The target is a DUF1292 domain-containing protein from Paenibacillaceae: MNITIRNAQLEQVPEPERGYIGKVELVVEGHAEPYEVTLFTKRGKEWDYSLHFLNEPGKEEEILALETLISEDDDMFDRIIDAVWDFYEANEEQSASE

The starting antibody Fv, numbered sequentially along each chain, is: VH: QVQLVQSGAEVKKPGASVKVSCKAFGYNFTHYAMHWVRQAPGQGLEWVGWINPFFLDTNYAQKFQGRVTMTRDTSISTAYMELSRLRSDDTAVYYCARASPRYKGLDIWGQGTMVTVSS VL: DIQMTQSPSSVSASVGDRVTIACRASESVGSWLNWYQQRPGKAPQLLIYAASRLQSGVPSRFSGSGSGTDFTLTINSLQPEDFATYYCQQSYSDTYTFGGGTKLEIK

Folding the sequences together gives this model.
Amino acid sequence: MNITIRNAQLEQVPEPERGYIGKVELVVEGHAEPYEVTLFTKRGKEWDYSLHFLNEPGKEEEILALETLISEDDDMFDRIIDAVWDFYEANEEQSASE
Amino acid sequence: QVQLVQSGAEVKKPGASVKVSCKAFGYNFTHYAMHWVRQAPGQGLEWVGWINPFFLDTNYAQKFQGRVTMTRDTSISTAYMELSRLRSDDTAVYYCARASPRYKGLDIWGQGTMVTVSS
Amino acid sequence: DIQMTQSPSSVSASVGDRVTIACRASESVGSWLNWYQQRPGKAPQLLIYAASRLQSGVPSRFSGSGSGTDFTLTINSLQPEDFATYYCQQSYSDTYTFGGGTKLEIK
């Protein structure tokens, strides 16, 4: 399964909930529609996630296959987390240099 | 290769402080939490605490609250653990260890730093 | 803090044997249970995470099971390189805790 991480963002959740919410856009080669993974962590130690179609509903068998991959492949999950931070860091560096 | 390289052995007197460093190689340092675990001679593993090097959040085991400080320098991909008011029962090997974000445990360990506290 | 109790504290076994090591938590930790191997003079190495998931590169003769408070590490067909100390560790709470360790000696 060839997955492209197209975009990511990270926002701090204010009091009283606190924590961080990430959103990652995934494109899977050969799948009908793109996806969004919503990620949550309270302290950056552990992340929970949910998976859904980005805009329009795609094929059920395709999102179920992707869900299985994410839930069972923890190295793939780490890659998704890396993308959240890579995109956030790139935006912070760009803002600081201007 | 992904690895953690720690500073060398330290010999300290009671009441002093020690600062152990842990330099990360081969991965994005700020993307993974860093844990510290110690092991007294002939004893088991004891968790000291962790730092998130991106958010700068920390959490320490209760017995170390007020004596341990975990910091980092992102420009050199290095985490630090400082332990103050040392006692002889702080004599141990101190390990740094990386954790992946999800359920994964401590998947990469440093080689350990022996800290000896004696008068 | 959540106390982790390992048993036995040591075990002696022969190459080819099946060995089981138990770990009990003082309160439920769900599946937030990891297993480590530590060879003499070396840093620990992760074997099992999330109670039953094999870390990359770990031989399939290692397996973990359990949830809640009762967990087991199993080594099927013990090999000479498995001579080490094994630790369980919970990562459920904000403060991690390790079991006391189980020393595996090969006869």
């Amino acid at each position: 399964m060839n997955i492209t991480i197209r975009n990511a963002q990270l926002e701090q959740v204010p009091e009283p909930e606190r924590g961080y919410i990430g959103k990652v856009e995934l494109v899977v080669e050969g799948h009908a529609e793109p996806y969004e993974v919503t990620l949550f962590t309270k302290r950056g130690k552990e992340w929970d996630y949910s998976l859904h179609f980005l805009n329009e509903p795609g094929k059920e068998e395709e999102i179920l296959a992707l869900e299985t991959l994410i839930s069972e492949d923890d190295d793939m999950f780490d890659r998704i987390i890396d993308a959240v931070w890579d995109f956030y860091e790139a935006n912070e560096e760009q803002s600081a240099s201007e | 290769q992904v690895q953690l390289v720690q500073s060398g052995a330290e010999v300290k007197k009671p009441g002093a402080s020690v600062k152990v460093s842990c330099k990360a190689f081969g991965y994005n340092f700020t993307h993974y939490a860093m844990h510290w675990v110690r092991q007294a001679p002939g004893q088991g593993l004891e968790w000291v605490g962790w730092i998130n090097p991106f958010f700068l959040d920390t959490n320490y085991a209760q017995k170390f609250q007020g004596r341990v400080t975990m910091t980092r320098d992102t420009s050199i991909s290095t985490a630090y653990m400082e332990l103050s008011r040392l006692r002889s029962d702080d004599t141990a090997v101190y390990y740094c260890a990386r954790a992946s974000p999800r359920y994964k445990g401590l998947d990469i360990w440093g080689q350990g730093t022996m800290v000896t506290v004696s008068s | 803090d959540i106390q982790m109790t390992q048993s036995p504290s040591s075990v002696s076994a022969s190459v080819g044997d099946r060995v089981t090591i138990a770990c009990r938590a003082s309160e439920s930790v769900g599946s937030w249970l990891n297993w480590y191997q530590q060879r003499p003079g070396k840093a620990p190495q992760l074997l099992i995470y999330a109670a039953s998931r094999l870390q990359s590169g770990v031989p399939s003769r290692f397996s973990g099971s359990g949830s809640g408070t009762d967990f087991t590490l199993t080594i099927n067909s013990l090999q000479p390189e498995d001579f080490a100390t094994y630790y369980c560790q919970q990562s459920y709470s904000d403060t991690y805790t390790f079991g006391g360790g189980t020393k595996l000696e090969i006869k």

All structures and binding outcomes here are computed predictions, untested by experiment.

Heavy Trp50 rests against target Arg43 and Lys45, and heavy Phe55 against target Tyr20, Arg43, Gly44 and Trp85. If heavy Trp50Asp/Phe55His were made, would binding suffer? Yes, predicted binding suffers, and the starting design remains the baseline. The mutant cannot be placed reliably on the target, perhaps because two broad aromatic surfaces become smaller and more polar.

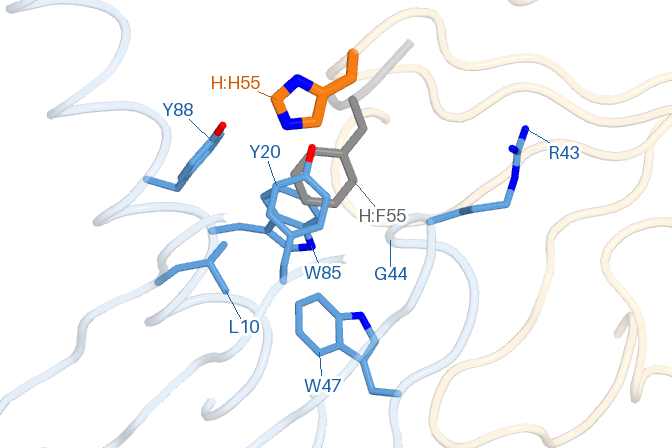
Heavy Phe55His near target Tyr20, Arg43 and Trp85, with the old side chain gray, the new one orange and target residues blue. Only one of the repeated predictions is pictured each time, with dashes for its possible hydrogen bonds; a bond that most other predictions lack is treated as absent in the text.

Heavy Asp57 grazes target Arg43, and heavy Ser100 hydrogen-bonds to target Asp78. Light Trp32 leans on target Glu46, while light Ser91 brushes target Lys45 and Glu46. Does heavy Asp57Gln/Ser100Arg with light Trp32Arg/Ser91Tyr give better affinity than the baseline? No, predicted affinity is about equal, so the mutant is dropped. Heavy Arg100 forms salt bridges with target Asp75 and Asp78, and light Arg32 with target Glu46. Contacts lost around target Arg43 and Gly44 may offset these gains.

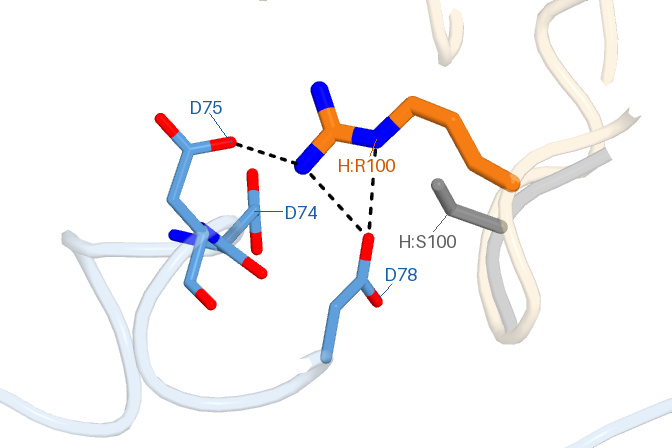
Heavy Ser100Arg beside target Asp74, Asp75 and Asp78.

Heavy Phe54 lies against target Trp85 and Tyr88, and heavy Ser100 bonds to target Asp78. Can heavy Phe54His/Ser100Arg out-bind the baseline? Yes, it is predicted to, and it becomes the new baseline. Heavy His54 keeps only the target Trp85 contact, while heavy Arg100 bridges target Asp75 and Asp78 and hydrogen-bonds to the backbone of target Asp74. A positive charge plausibly suits this acidic patch, although neither substitution is tested alone.

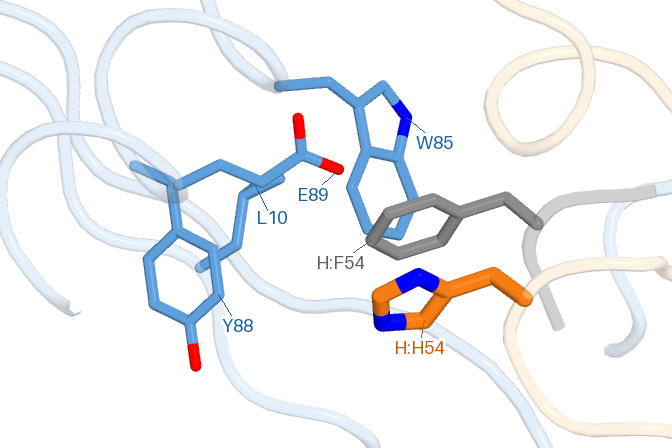
Heavy Phe54His beside target Trp85, Tyr88 and Glu89.

Light Trp32 leans on target Glu46. Is light Trp32Tyr an upgrade for binding? No, it is a sideways move in the prediction and is not kept. Tyrosine preserves the packing and adds a hydrogen bond to that glutamate, which may gain little over a bond to water.

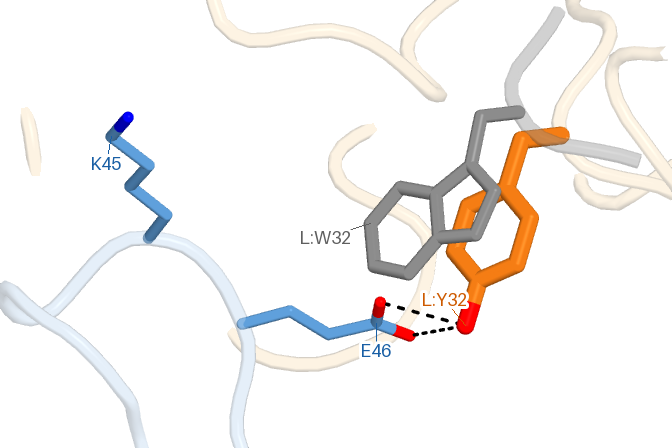
Light Trp32Tyr beside target Lys45 and Glu46.

Heavy Tyr32 contacts target Asp82, while light Arg53 pairs with target Asp74 and bonds to the backbone of target Ser71. How would heavy Tyr32Ser with light Arg53Gly change the interaction? It is predicted to weaken it greatly, and the baseline stands. No dependable complex emerges. Glycine cannot replace the arginine's salt bridge, a likely cost, but the serine may also contribute.

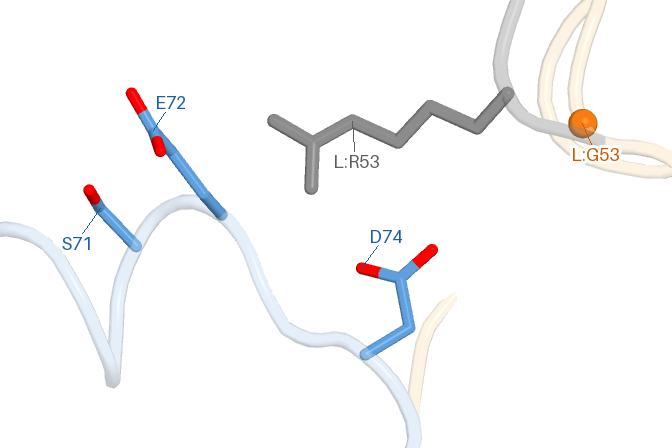
Light Arg53Gly near target Ser71, Glu72 and Asp74.

Heavy Ala33 has no consistent target contact, and light Trp32 still meets target Glu46. Would binding suffer under heavy Ala33Pro with light Trp32Tyr? No, it is expected to hold steady, leaving the baseline unchanged. The proline reaches target Lys45 and the tyrosine again bonds to target Glu46, yet these additions bring no clear benefit here.

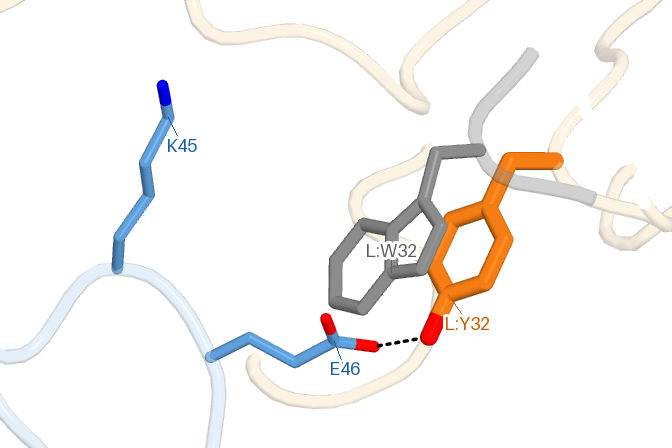
Light Trp32Tyr with target Lys45 and Glu46.

Heavy His54 touches target Trp85, and heavy Lys104 contacts target Lys45 and the backbone of target Gly44. Heavy Asn52 and light Ser93 lack stable partners. Does heavy Asn52Asp/His54Lys/Lys104Gly with light Ser93Gly improve affinity? No, computed affinity is about equal, and none is adopted. Heavy Lys54 lies along target Trp85 and Tyr88 and forms salt bridges with target Glu89 and Glu92. Heavy Gly104 loses the old lysine's contacts, so gains and losses may cancel.

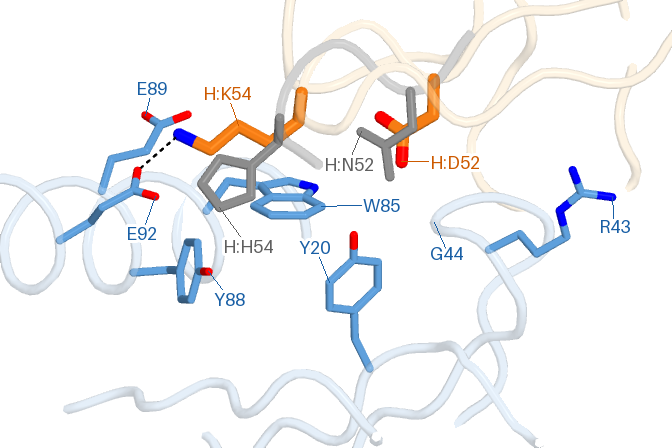
Heavy Asn52Asp/His54Lys near target Tyr20, Trp85, Tyr88, Glu89 and Glu92.

Heavy His54 meets target Trp85, heavy Arg100 bridges target Asp75 and Asp78, heavy Pro101 rests on target Asp78, and heavy Lys104 reaches target Gly44 and Lys45. Can heavy His54Tyr/Arg100Ser/Pro101Val/Lys104Gly out-bind the baseline? No, its predicted binding falls far short, and it is discarded. With no trustworthy structure, the cause is uncertain. Serine cannot form the salt bridges, and losing a proline while gaining a glycine may loosen the heavy CDR3 loop.

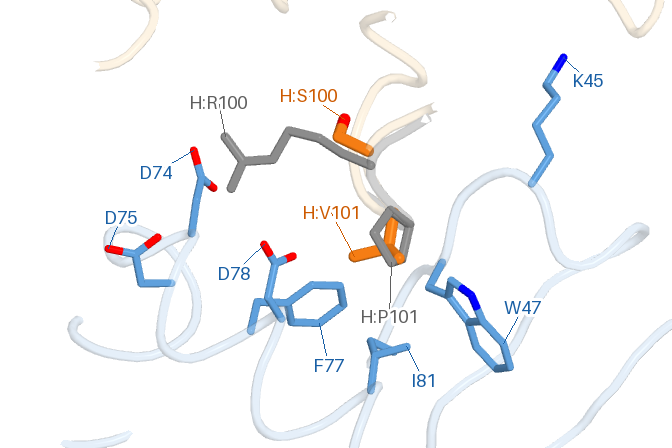
Heavy Arg100Ser/Pro101Val near target Trp47, Asp75, Asp78 and Ile81.

Light Tyr96 makes no lasting target contact in the baseline. Is light Tyr96Phe an upgrade? No, modelled binding stays level, and the tyrosine stays. Phenylalanine finds no steady partner either, suggesting that the hydroxyl matters little here.

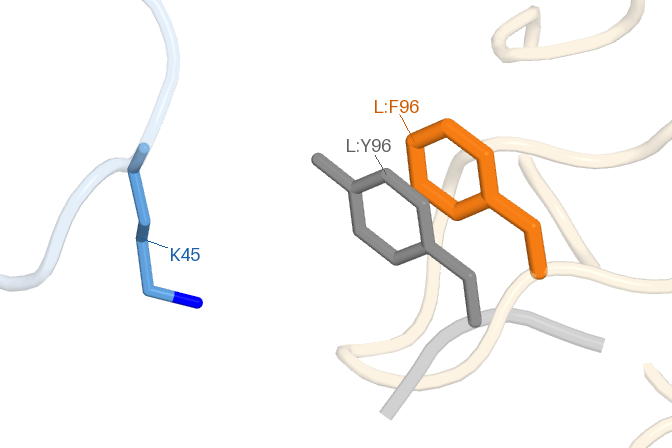
Light Tyr96Phe near target Lys45.

Heavy Arg102 forms a salt bridge with target Asp74, lies against target Phe77 and hydrogen-bonds to the backbone of target Ile70, while its own backbone bonds to target Asp78. How would heavy Arg102Tyr change the interaction? It would sharply weaken predicted binding, so the arginine stays. The mutant has no convincing bound arrangement. This lone substitution shows that the position matters, probably because arginine combines reach, charge and hydrogen bonding in a way tyrosine cannot.

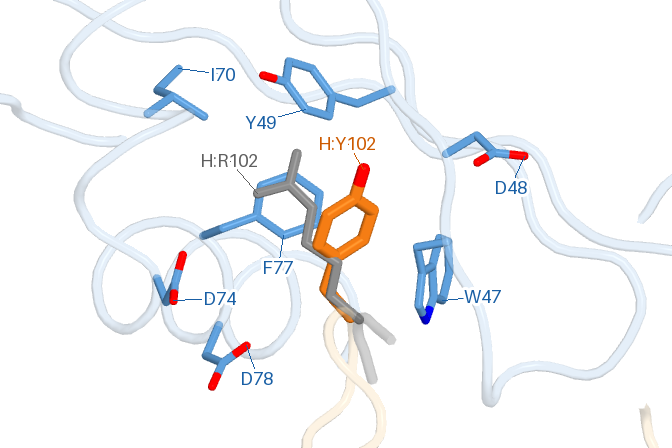
Heavy Arg102Tyr among target Ile70, Asp74, Phe77 and Asp78.

Heavy Tyr32 touches target Asp82, heavy Lys104 meets target Gly44 and Lys45, light Trp32 leans on target Glu46, and light Tyr96 has no regular partner. If heavy Tyr32Asn/Lys104Gly and light Trp32Tyr/Tyr96Phe were made, would binding suffer? No, predicted binding actually improves, and all four enter the baseline. Light Tyr32 hydrogen-bonds to target Glu46 and light Phe96 settles against target Lys45, while the two new heavy residues contact little. Removing a positive charge beside target Lys45 may help. However, three of these substitutions have appeared in neutral mutants and the fourth is never isolated, so the credit belongs to the set.

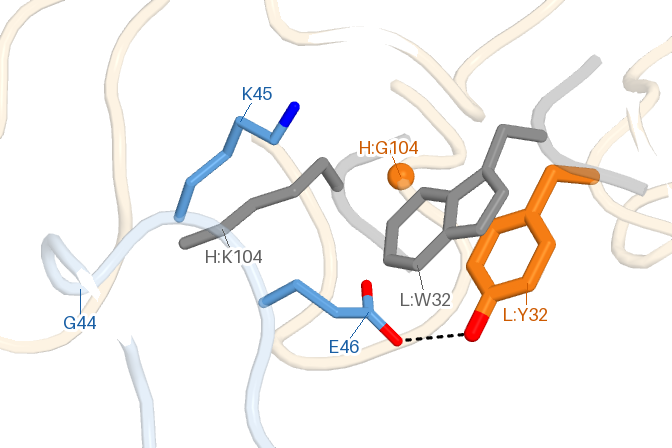
Heavy Lys104Gly and light Trp32Tyr beside target Gly44, Lys45 and Glu46.

Heavy His54 now contacts target Trp85, Tyr88 and Glu89, and heavy Phe55 contacts target Tyr20 and Trp85. Heavy Arg102 engages target Ile70, Ser71, Asp74 and Phe77, and light Tyr49 bonds to target Asp74. Does heavy His54Tyr/Phe55Ile/Arg102Asn with light Tyr49His give better affinity? No, predicted affinity is far poorer, and the baseline holds. The new contacts cannot be modelled with confidence. Losing heavy Arg102 is a likely cause, given its earlier sensitivity, though the other substitutions may add harm.

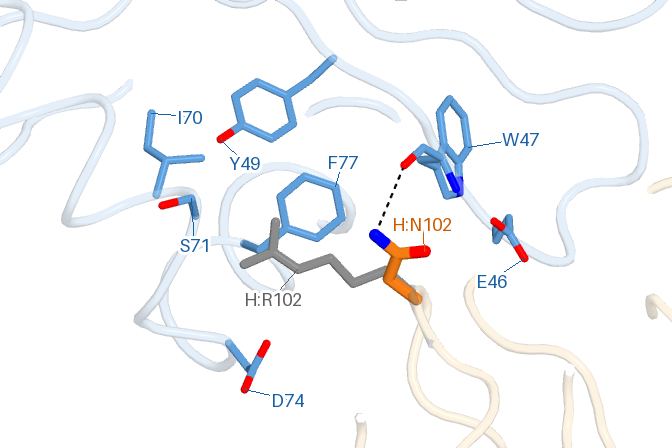
Heavy Arg102Asn among target Ile70, Ser71, Asp74 and Phe77.

Heavy Ala33 now just skims target Gly44. Can heavy Ala33Pro out-bind the baseline? Yes, in the prediction it can, and it is carried forward. Proline presses against target Lys45 and may also stiffen the heavy CDR1 loop. The same contact accompanies a tie in the earlier proline mutant, so its value seems to depend on the surrounding residues.

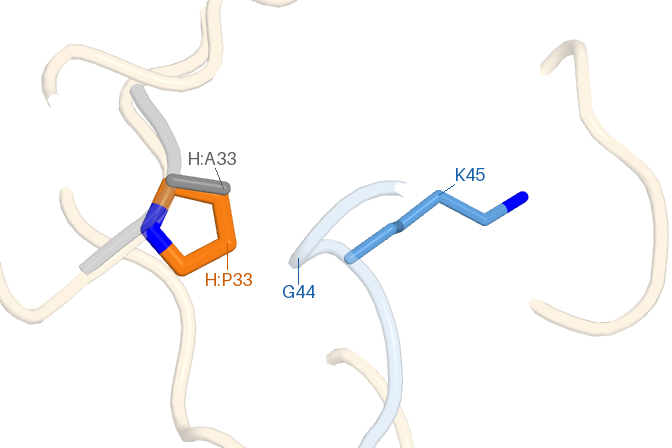
Heavy Ala33Pro beside target Gly44 and Lys45.

The backbone of heavy Thr58 bonds to target Arg43, and heavy Arg102 holds target Ile70, Asp74 and Phe77. Is heavy Thr58Asp/Arg102Tyr an upgrade? No, it is a large downgrade in computed binding and is set aside. Its placement is unreliable, as with heavy Arg102Tyr alone. That substitution could explain the whole loss, leaving the aspartate's effect unknown.

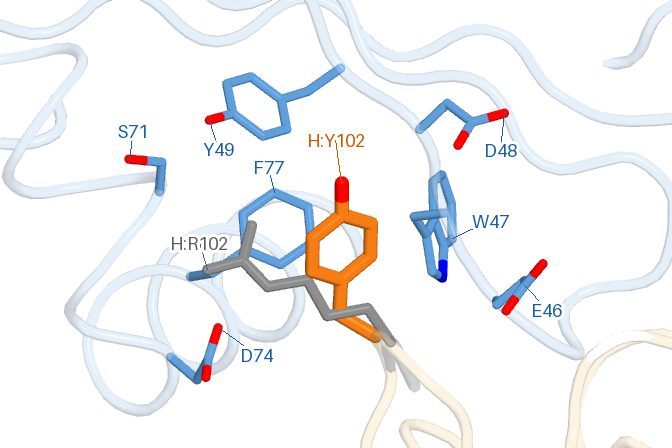
Heavy Arg102Tyr near target Ser71, Asp74 and Phe77.

Light Gln55 has no persistent contact with the target. How would light Gln55His change the interaction? It likely wouldn't change predicted binding, and the glutamine is retained. Histidine also finds no partner, probably because the position is too far from the target.

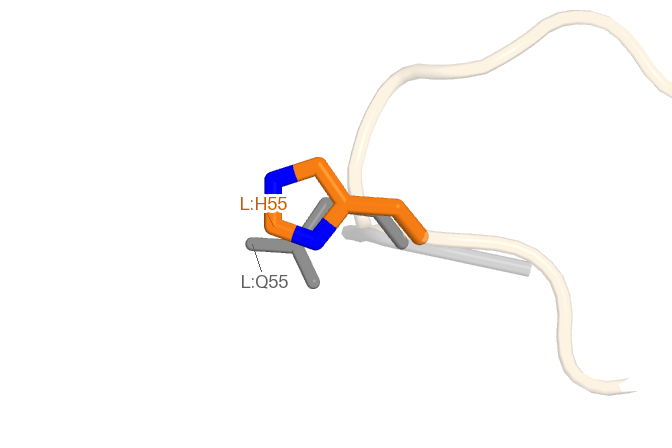
Light Gln55His, with no target residue close enough to draw.

Heavy Thr30 hydrogen-bonds to target Glu89, heavy Asp57 bridges target Arg18 and Arg43, and heavy Asn59 grazes target Arg43. Light Arg53 engages target Ser71 and Asp74. Would binding suffer under heavy Thr30Ile/Asp57Glu/Asn59Gln with light Arg53Lys? Yes, it is predicted to suffer, and the mutant is rejected. Heavy Ile30 touches target Glu89 without bonding, heavy Glu57 loses the salt bridge to target Arg43, and light Lys53 keeps only the bridge to target Asp74. Heavy Gln59 gains a hydrogen bond to target Arg43, but the losses apparently outweigh it.

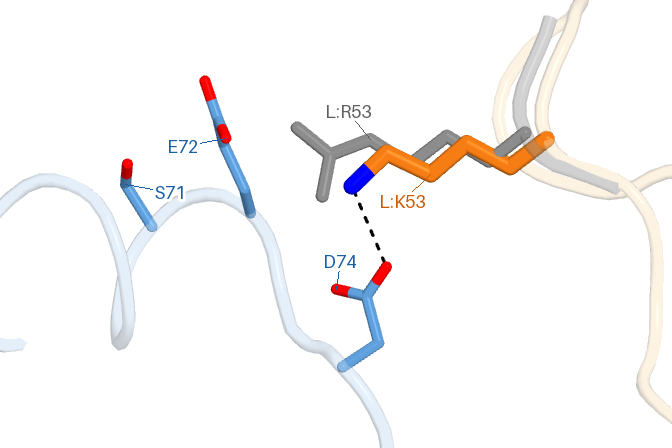
Light Arg53Lys near target Ser71, Glu72 and Asp74.

The best design overall carries heavy Tyr32Asn/Ala33Pro/Phe54His/Ser100Arg/Lys104Gly and light Trp32Tyr/Tyr96Phe. Its interface is confidently modelled, and it is predicted to bind far better than the start: VH: QVQLVQSGAEVKKPGASVKVSCKAFGYNFTHNPMHWVRQAPGQGLEWVGWINPHFLDTNYAQKFQGRVTMTRDTSISTAYMELSRLRSDDTAVYYCARARPRYGGLDIWGQGTMVTVSS VL: DIQMTQSPSSVSASVGDRVTIACRASESVGSYLNWYQQRPGKAPQLLIYAASRLQSGVPSRFSGSGSGTDFTLTINSLQPEDFATYYCQQSYSDTFTFGGGTKLEIK

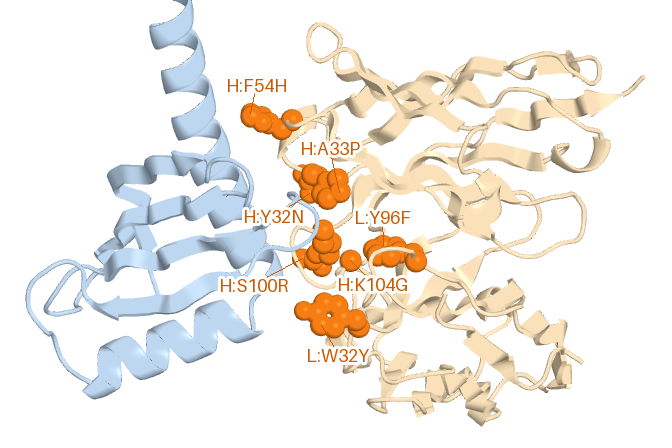
The final complex, with the target pale blue, the binder pale orange and side chains that differ from the start as orange spheres.

The predictions favor arginines facing the target's acidic Asp74, Asp75 and Asp78. Heavy Arg102 has the clearest support, accompanied by heavy Arg100 and light Arg53, with light Tyr49 adding a hydrogen bond. Along the target loop from Arg43 to Trp47, they favor rings at heavy Pro33, Trp50 and Pro101 and light Tyr32 and Phe96, alongside a small heavy Gly104. Acidic heavy Asp57 and light Asp94 meet that loop's positive charges. On the target helix around Trp85, heavy His31, His54 and Phe55 supply aromatic packing, while heavy Thr30 and His31 bond to target Glu89.

Above all, the predictions argue against replacing heavy Arg102. Combined substitutions also suggest caution about shrinking heavy Trp50 or Phe55, replacing heavy Pro101 or shortening light Arg53. Extra hydrogen bonds and salt bridges often leave predicted binding unchanged, and a substitution that appears in a tie can be worth retesting once its neighbors change.